The site on this RNA 2',3'-cyclic phosphodiesterase from Hyphomicrobiales mixes acidic side chains with small nonpolar ones across a helix, an exposed strand and a proline-rich tail. A binder has to cover shallow hydrophobic patches while accommodating carboxylates that are costly to strip of water.

Target sequence: MPRLFTGIEVPPETGLMLGAFRGGLPGARWVEPSDYHVTLRFIGDVDGGMAEEIAAALAEARPRPPLTLALDGLASFGGERPHALFARVVPDPDLSELQAEHERILRQLGAEPDTRRFTPHVTLARLKRGAGPDGVAQYLAMQPVFPRLTFTARRVALYSARDSVGGGPYVVEAAYPLDDDPAPLGPA

The starting design is a 64-residue minibinder: GIVLKVGELTMHAYLRGNQLTIILENRRGRRRVVMIARFLDVDDALSFVMRLYRLLVRRYERRQ

The predicted pose of the binder on its target:
């Protein structure tokens, strides 16, 4: 069964710069730069028929211009039991509206609501159980100042985690271009 | 490529290698690429094109 999510690809040039932060954190399982992404909506395991319905429904999302996104800062999820190291995505209302549309599309296909607050980020590493907050804090203290990294997203991706062991590899099964001229094609 | 009518729109489907590209075109000739997908098998790609076509026709017949 395909394991699916939607997201924004991180361009190779930005991924290369994020890759400079790899290493120096014991117990981290580092994501490959080619797998960096901003998750919009986790979908999970679906059968092939449902996967095709999802792929087709995402093609009906409203037209949007390309998104200019920025990464600024490193942090971890999990508090006292850190489980991921990530780069923060600077809040962007257009990105949040896109995520909300993907939520509505999947809800209309019968998916369970995702009740978590949308916190866009690029995961750099998964952290093993037992990695403590002190280890993460020491790692962060040793890093250079995070440069603000800006990139333009020109498409949305439907990913599958076919051979993933957590944090990749991911396959882009379908992509949905963002259009420089987003006017509707037909009558409203 | 495959060309199908979807209400007032025309759907174009192009398969090159393992990549499927879907374009919608309005009556004035304006086009938008709406999807690019990977398929390992041409029969799967064609089957998907027909599924997408049926979904879009239902969407546009509902006056959406």
């Amino acid at each position: 069964m395909p394991r699916l999510f939607t997201g924004i690809e991180v361009p190779p040039e930005t991924g290369l710069m994020l890759g400079a932060f790899r290493g120096g954190l014991p117990g981290a399982r580092w994501v490959e730069p080619s797998d960096y992404h901003v998750t919009l909506r986790f979908i999970g395991d679906v059968d092939g028929g449902m996967a095709e319905e999802i792929a087709a429904a995402l093609a009906e999302a409203r037209p949007r211009p390309p998104l200019t996104l920025a990464l600024d800062g490193l942090a971890s999820f999990g508090g006292e039991r850190p489980h991921a190291l990530f780069a923060r995505v600077v809040p962007d209302p257009d990105l949040s509206e896109l995520q909300a549309e993907h939520e509505r599309i999947l809800r209309q296909l019968g998916a369970e609501p995702d009740t978590r607050r949308f916190t866009p980020h690029v995961t750099l590493a998964r952290l093993k159980r037992g990695a403590g907050p002190d280890g993460v804090a020491q790692y962060l203290a040793m890093q250079p100042v995070f440069p603000r990294l800006t990139f333009t997203a020109r498409r949305v991706a439907l990913y599958s985690a076919r051979d993933s062991v957590g944090g990749g590899p991911y396959v882009v099964e379908a992509a949905y271009p963002l259009d420089d001229d987003p006017a509707p094609l037909g009558p409203a | 490529g495959i060309v199908l009518k979807v209400g007032e729109l025309t759907m174009h489907a192009y398969l090159r290698g393992n990549q499927l590209t879907i374009i919608l075109e309005n009556r004035r000739g304006r086009r938008r690429v709406v999807m690019i997908a990977r398929f390992l098998d041409v029969d799967d790609a064609l089957s998907f094109v027909m599924r997408l076509y049926r979904l879009l026709v239902r969407r546009y017949e509902r006056r959406q």

Binding has not been measured; every structure and effect described here comes from a structure prediction model.

The first design, R59Q, is predicted to weaken binding sharply. Arg59, on the binder's helix, lies against target Glu60 and forms a salt bridge with it. Glutamine is polar but uncharged, and the model cannot place this variant reliably. Lost charge attraction is a plausible cause. The start remains the working design.

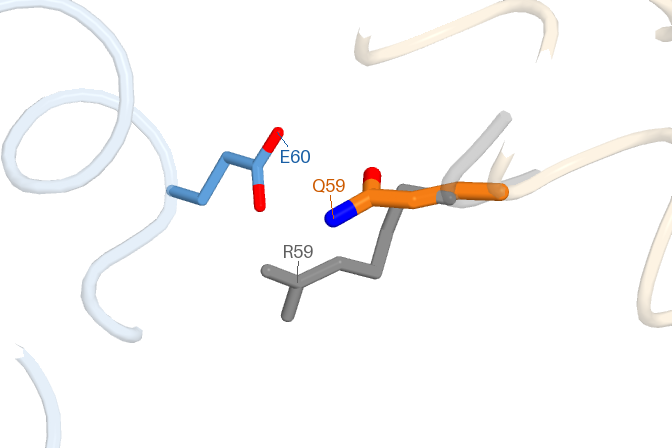
R59Q overlaid on the earlier pose near target Glu60, with the old side chain gray, the new one orange and the target blue. Throughout, dashed lines are the polar contacts of just the one model drawn; a bond that most other predictions lack is treated as absent in the text.

With R38H, the model finds binding much less likely. Binder Arg38, on the fourth strand, pairs its backbone with that of target Glu173. Histidine could in principle keep this hydrogen bond, yet no dependable complex emerges, which suggests that arginine's reach or charge matters too. Arg38 stays.

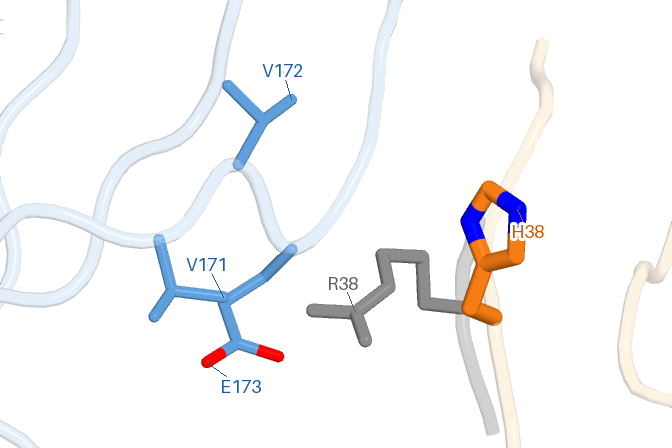
R38H beside target Val171, Val172 and Glu173.

F39V is predicted to stabilize the complex greatly and becomes the working design. Neither phenylalanine nor valine at this binder loop position keeps contact with the target. Next door, however, binder Arg38 gains packing and a salt bridge with target Glu173, while binder Arg32 reaches target Pro182. The smaller, branched residue may let the strand settle more favorably. Binder Met35 loses target Ala55, and binder Arg59 loses its bridge to target Glu60, so that bridge alone may not explain R59Q.

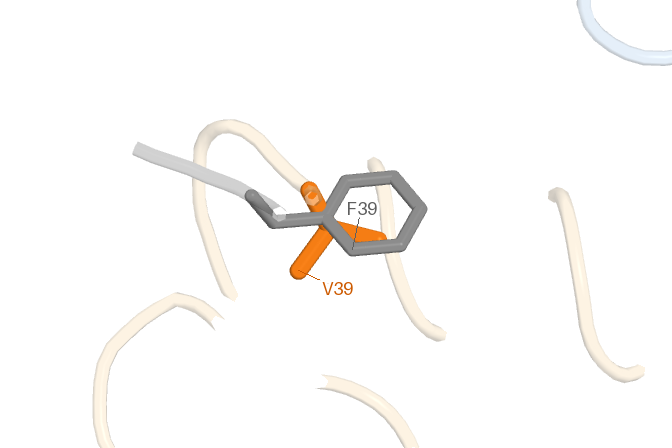
F39V, with no target residue near enough to draw.

V49I leaves predicted binding about the same. This binder helix position has no lasting target contact with either side chain, so the added carbon has nothing evident to offer the interface. The working design keeps valine.

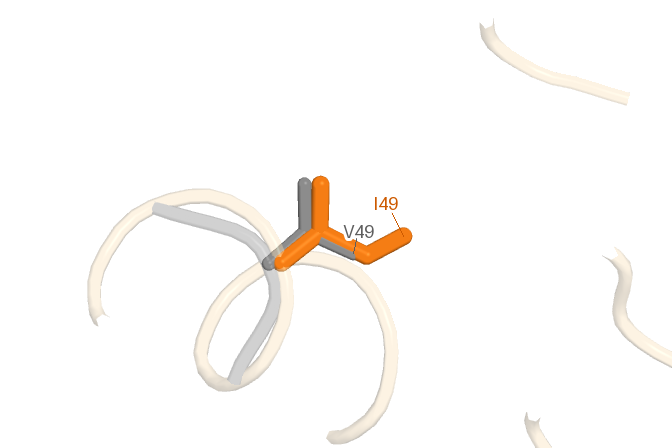
V49I, with no target residue within drawing range.

The next design, R32L, is far less likely to bind, by the model, and is set aside. From the fourth strand, binder Arg32 rests against target Pro63, Pro182 and Leu185, pairs with Asp179, and hydrogen-bonds to the backbone of Asp181 and Ala183. Leucine can supply only nonpolar contact, and its variant has no trustworthy placement. The guanidinium group probably helps hold the target's tail.

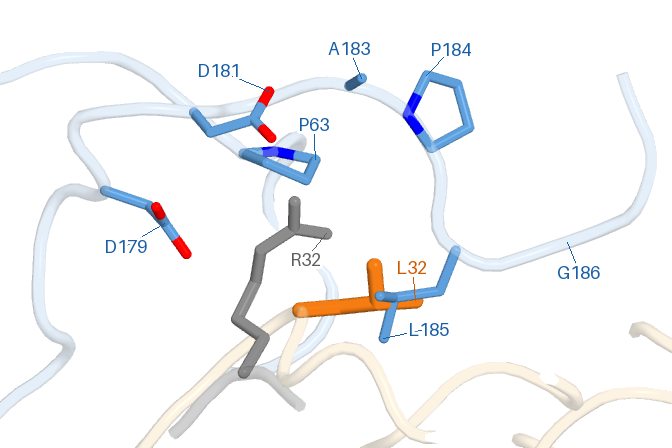
R32L superposed on the earlier pose, with target Pro63, Asp179, Asp181, Ala183 and Leu185.

A large predicted destabilization follows N26E. Binder Asn26, on the third strand, touches target Leu185 and hydrogen-bonds to its backbone. With glutamate, the binding arrangement is uncertain. It is longer, lacks the amide donor and brings negative charge toward an acidic tail, any of which could be responsible. Asparagine is retained.

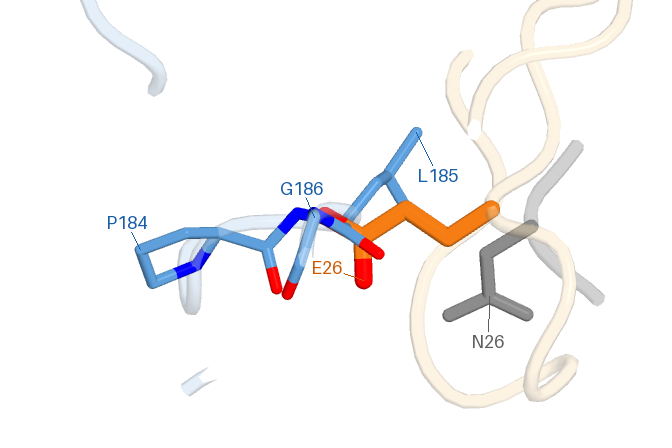
N26E laid onto the earlier pose beside target Pro184, Leu185 and Gly186.

R30I is predicted to weaken binding and is not kept. Binder Arg30, on the fourth strand, forms a salt bridge with target Asp181, hydrogen-bonds to the backbone of Ala183 and Pro184, and leans on Ala183 and Leu185. Isoleucine preserves only the Leu185 contact, and binder Leu52 also parts from target Ala59. Hydrophobic contact apparently cannot replace the polar network.

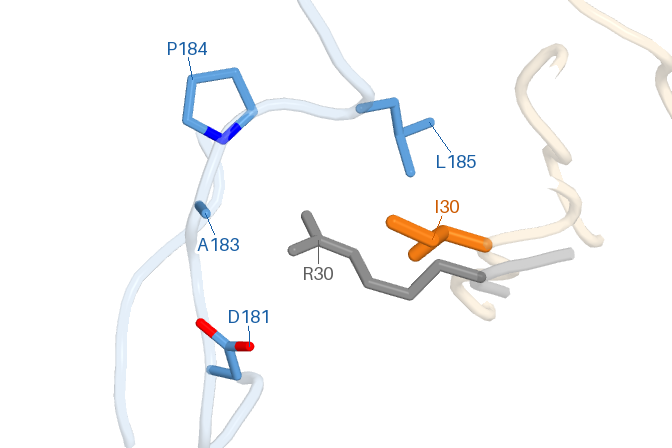
R30I with target Asp181, Ala183, Pro184 and Leu185.

For L9I, the model sees essentially no change in the likelihood of binding. Both isomers reach target Leu185 from the binder's second strand, suggesting tolerance of either branching pattern. Elsewhere, binder Arg59 regains its bridge to target Glu60 while binder Leu52 loses target Ala59. Leu9 stays.

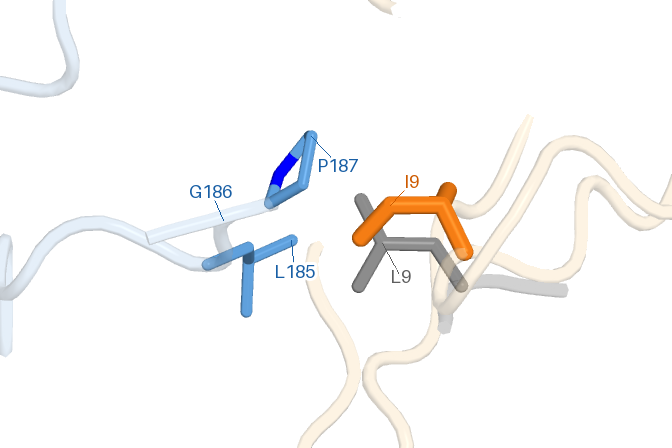
L9I near target Leu185, Gly186 and Pro187.

R32F strongly destabilizes the predicted complex and is dropped. An aromatic ring might suit the target prolines around binder Arg32, but it cannot reproduce the salt bridge or backbone hydrogen bonds, and the model finds no convincing fit. Together with R32L, this points to a need for polar chemistry beyond simple bulk.

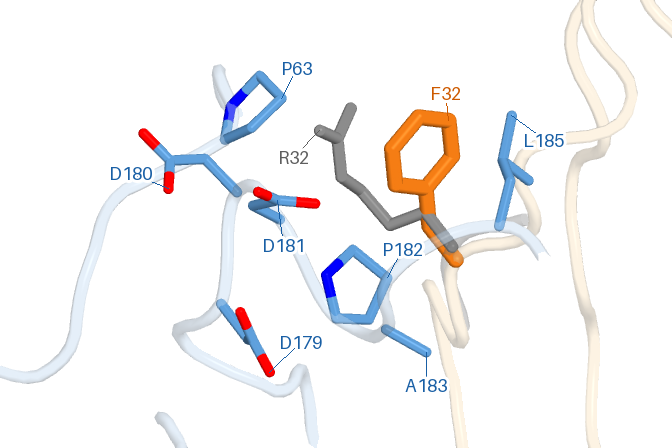
R32F among target Pro63, Asp179, Asp181, Pro182, Ala183 and Leu185.

D44H is predicted to strengthen binding and joins F39V in the working design. Asp44, on the binder's helix, holds a negative charge close to target Glu52. Histidine instead packs against that glutamate and hydrogen-bonds to it, and binder Arg59 recovers its bridge to target Glu60. Relief of repulsion is a likely contributor, though it cannot be separated from the new contacts.

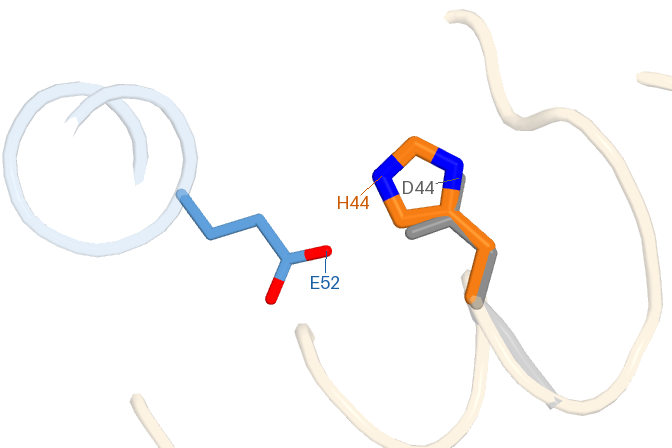
D44H next to target Glu52.

R38M makes binding much less likely in the model. In the working design, binder Arg38 lies along target Val171 and Glu173 and forms both a backbone hydrogen bond and a salt bridge with Glu173, despite the like charge of target Arg162 nearby. Methionine offers length without charge and yields no reliable docking, so length alone seems insufficient. The mutation is discarded.

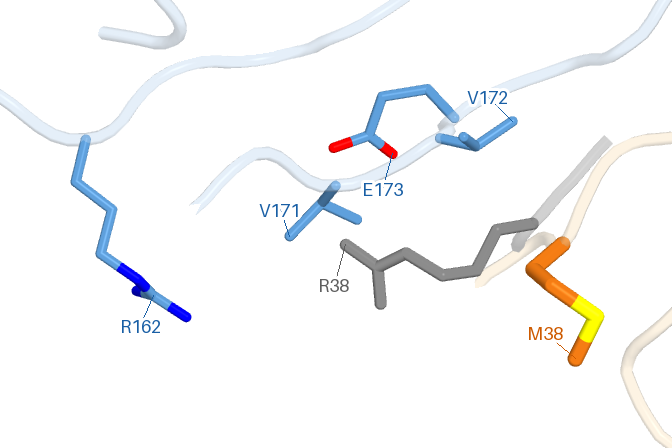
R38M with target Arg162, Val171, Val172 and Glu173.

Predicted stability holds about level with R27D. Neither residue at this binder loop position engages the target steadily, which may be why even a charge reversal is tolerated. The working design is unchanged.

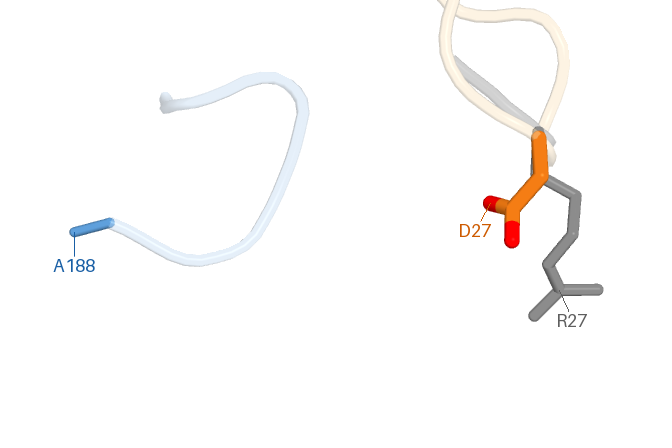
R27D in the vicinity of target Ala188.

The R38Q design is expected to bind far more weakly and is not carried forward. Binder Gln38 keeps the backbone hydrogen bond to target Glu173 but loses the salt bridge and the packing against Val171 and Glu173. Histidine, methionine and glutamine all suggest that a long, positive side chain is worth more here than any relief from repulsion by target Arg162.

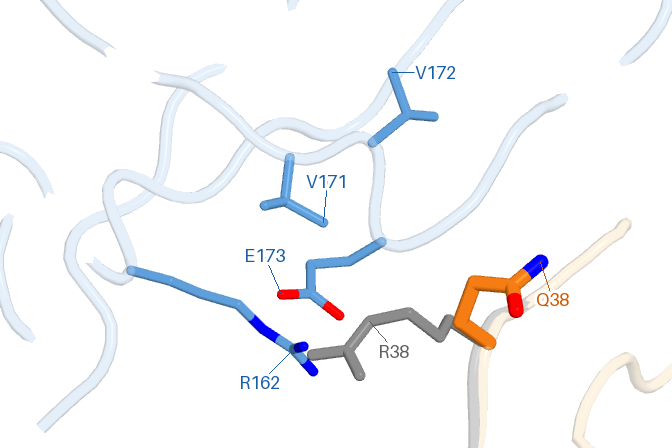
R38Q alongside target Arg162, Val171, Val172 and Glu173.

L9P brings a steep drop in predicted stability. Proline gives up binder Leu9's contact with target Leu185, and binder Asn26 loses its hydrogen bond to the same residue. Binder Leu52 meanwhile shifts from target Ala59 to Ala56. Unlike isoleucine, proline lacks a backbone NH and fits strands poorly, so it may distort the sheet that receives the tail. Leucine remains.

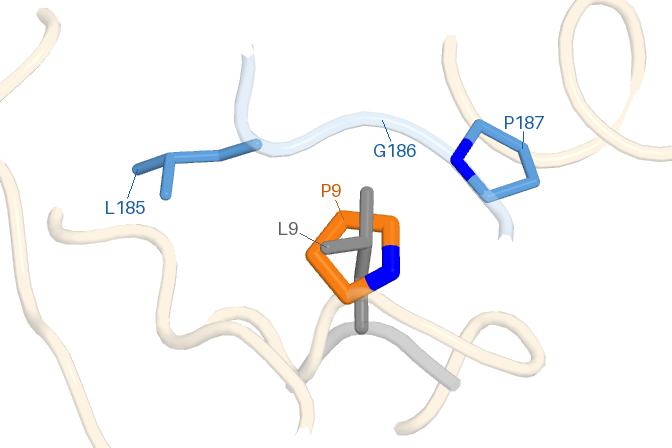
L9P with target Leu185, Gly186 and Pro187.

By the model, F48W is less likely to bind. Binder Phe48 sits on the helix against target Glu52 and Ala55. Tryptophan keeps these contacts and adds target Ala174, but binder His44 no longer packs against Glu52. The larger ring may crowd this shallow surface, and it is not adopted.

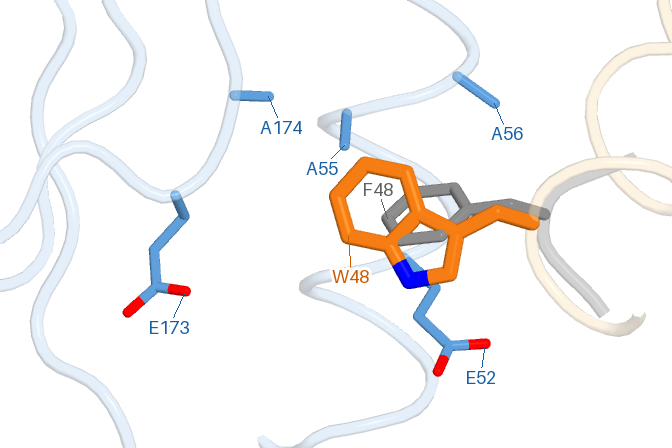
F48W amid target Glu52, Ala55, Ala56, Glu173 and Ala174.

R28I has no appreciable effect on predicted binding. As at position 27, this binder loop residue makes no persistent target contact before or after mutation, and its charge appears dispensable. Arg28 stays in the working design.

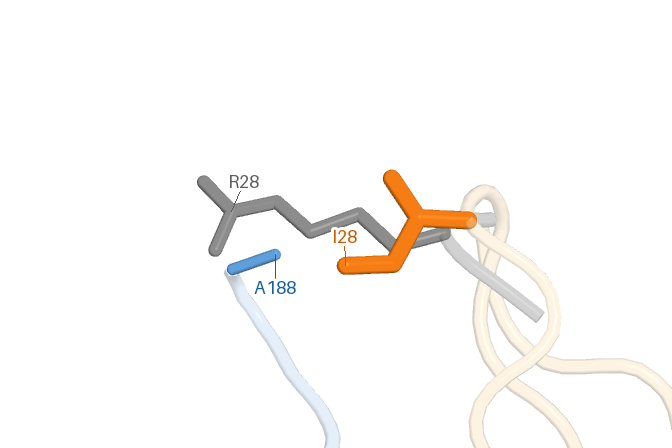
R28I shown with target Ala188.

M35W is predicted to destabilize the complex severely. Binder Met35, on the fourth strand, fits between Ala59 of the target's helix and Tyr176 of its strand. The tryptophan variant cannot be positioned with confidence, perhaps because a rigid double ring overfills space that flexible methionine can follow. Methionine is kept.

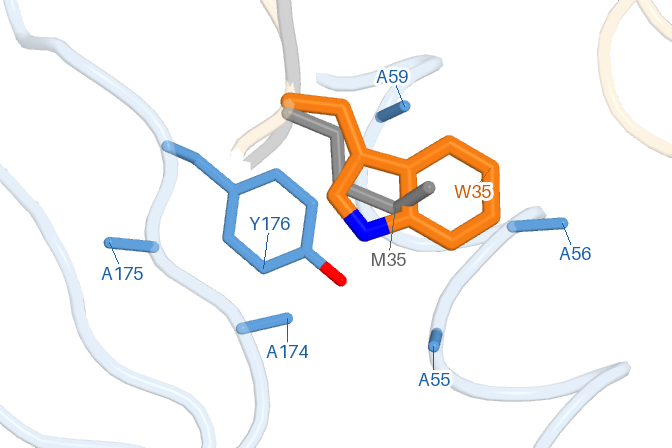
M35W with target Ala55, Ala56, Ala59, Ala174, Ala175 and Tyr176.

F48L strengthens predicted binding and enters the working design. Binder Leu48 still touches target Glu52 but no longer Ala55, and binder His44 loses its hydrogen bond to Glu52. These losses do not explain the gain, although the order of leucine, phenylalanine and tryptophan is consistent with a preference for less bulk.

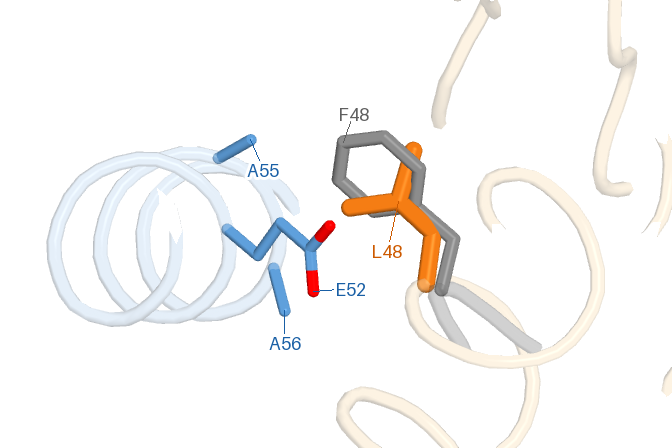
F48L beside target Glu52, Ala55 and Ala56.

The best design overall is F39V/D44H/F48L, which has a confidently modelled interface and is predicted to be far more likely to bind than the start.

Its sequence: GIVLKVGELTMHAYLRGNQLTIILENRRGRRRVVMIARVLDVDHALSLVMRLYRLLVRRYERRQ

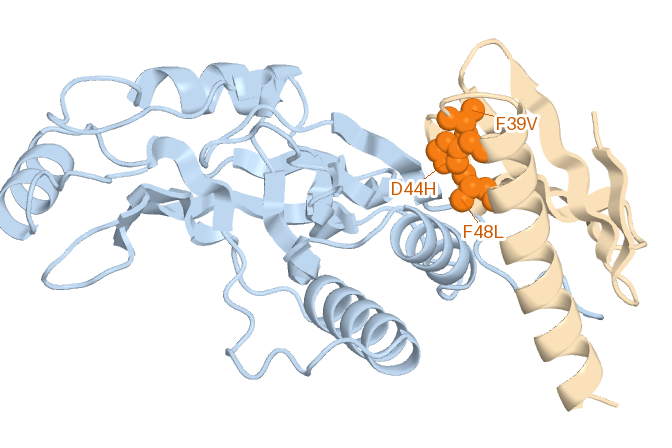
The final complex, with the target pale blue, the binder pale orange and the F39V/D44H/F48L side chains as orange spheres.

The predictions favor a binder that pairs a strand with target Glu173 and Ala175 and sets arginines against the surrounding carboxylates: binder Arg30 at target Asp181, Arg32 at Asp179, Arg38 at Glu173 and Arg59 at Glu60. Around target Leu185, they favor asparagine at binder position 26 and leucine or isoleucine at 9. Against the target's helix, they prefer flexible methionine at binder position 35, histidine over aspartate at 44 and moderately sized leucine at 48. Valine is preferred to phenylalanine at 39, apparently through an indirect effect.

The changes to avoid in the binder, by the model, are neutral replacements for those arginines, acidic residues at 26 or 44, tryptophan at 35 or 48, and proline at 9. Positions 27, 28 and 49 tolerate the substitutions tried, with no predicted gain.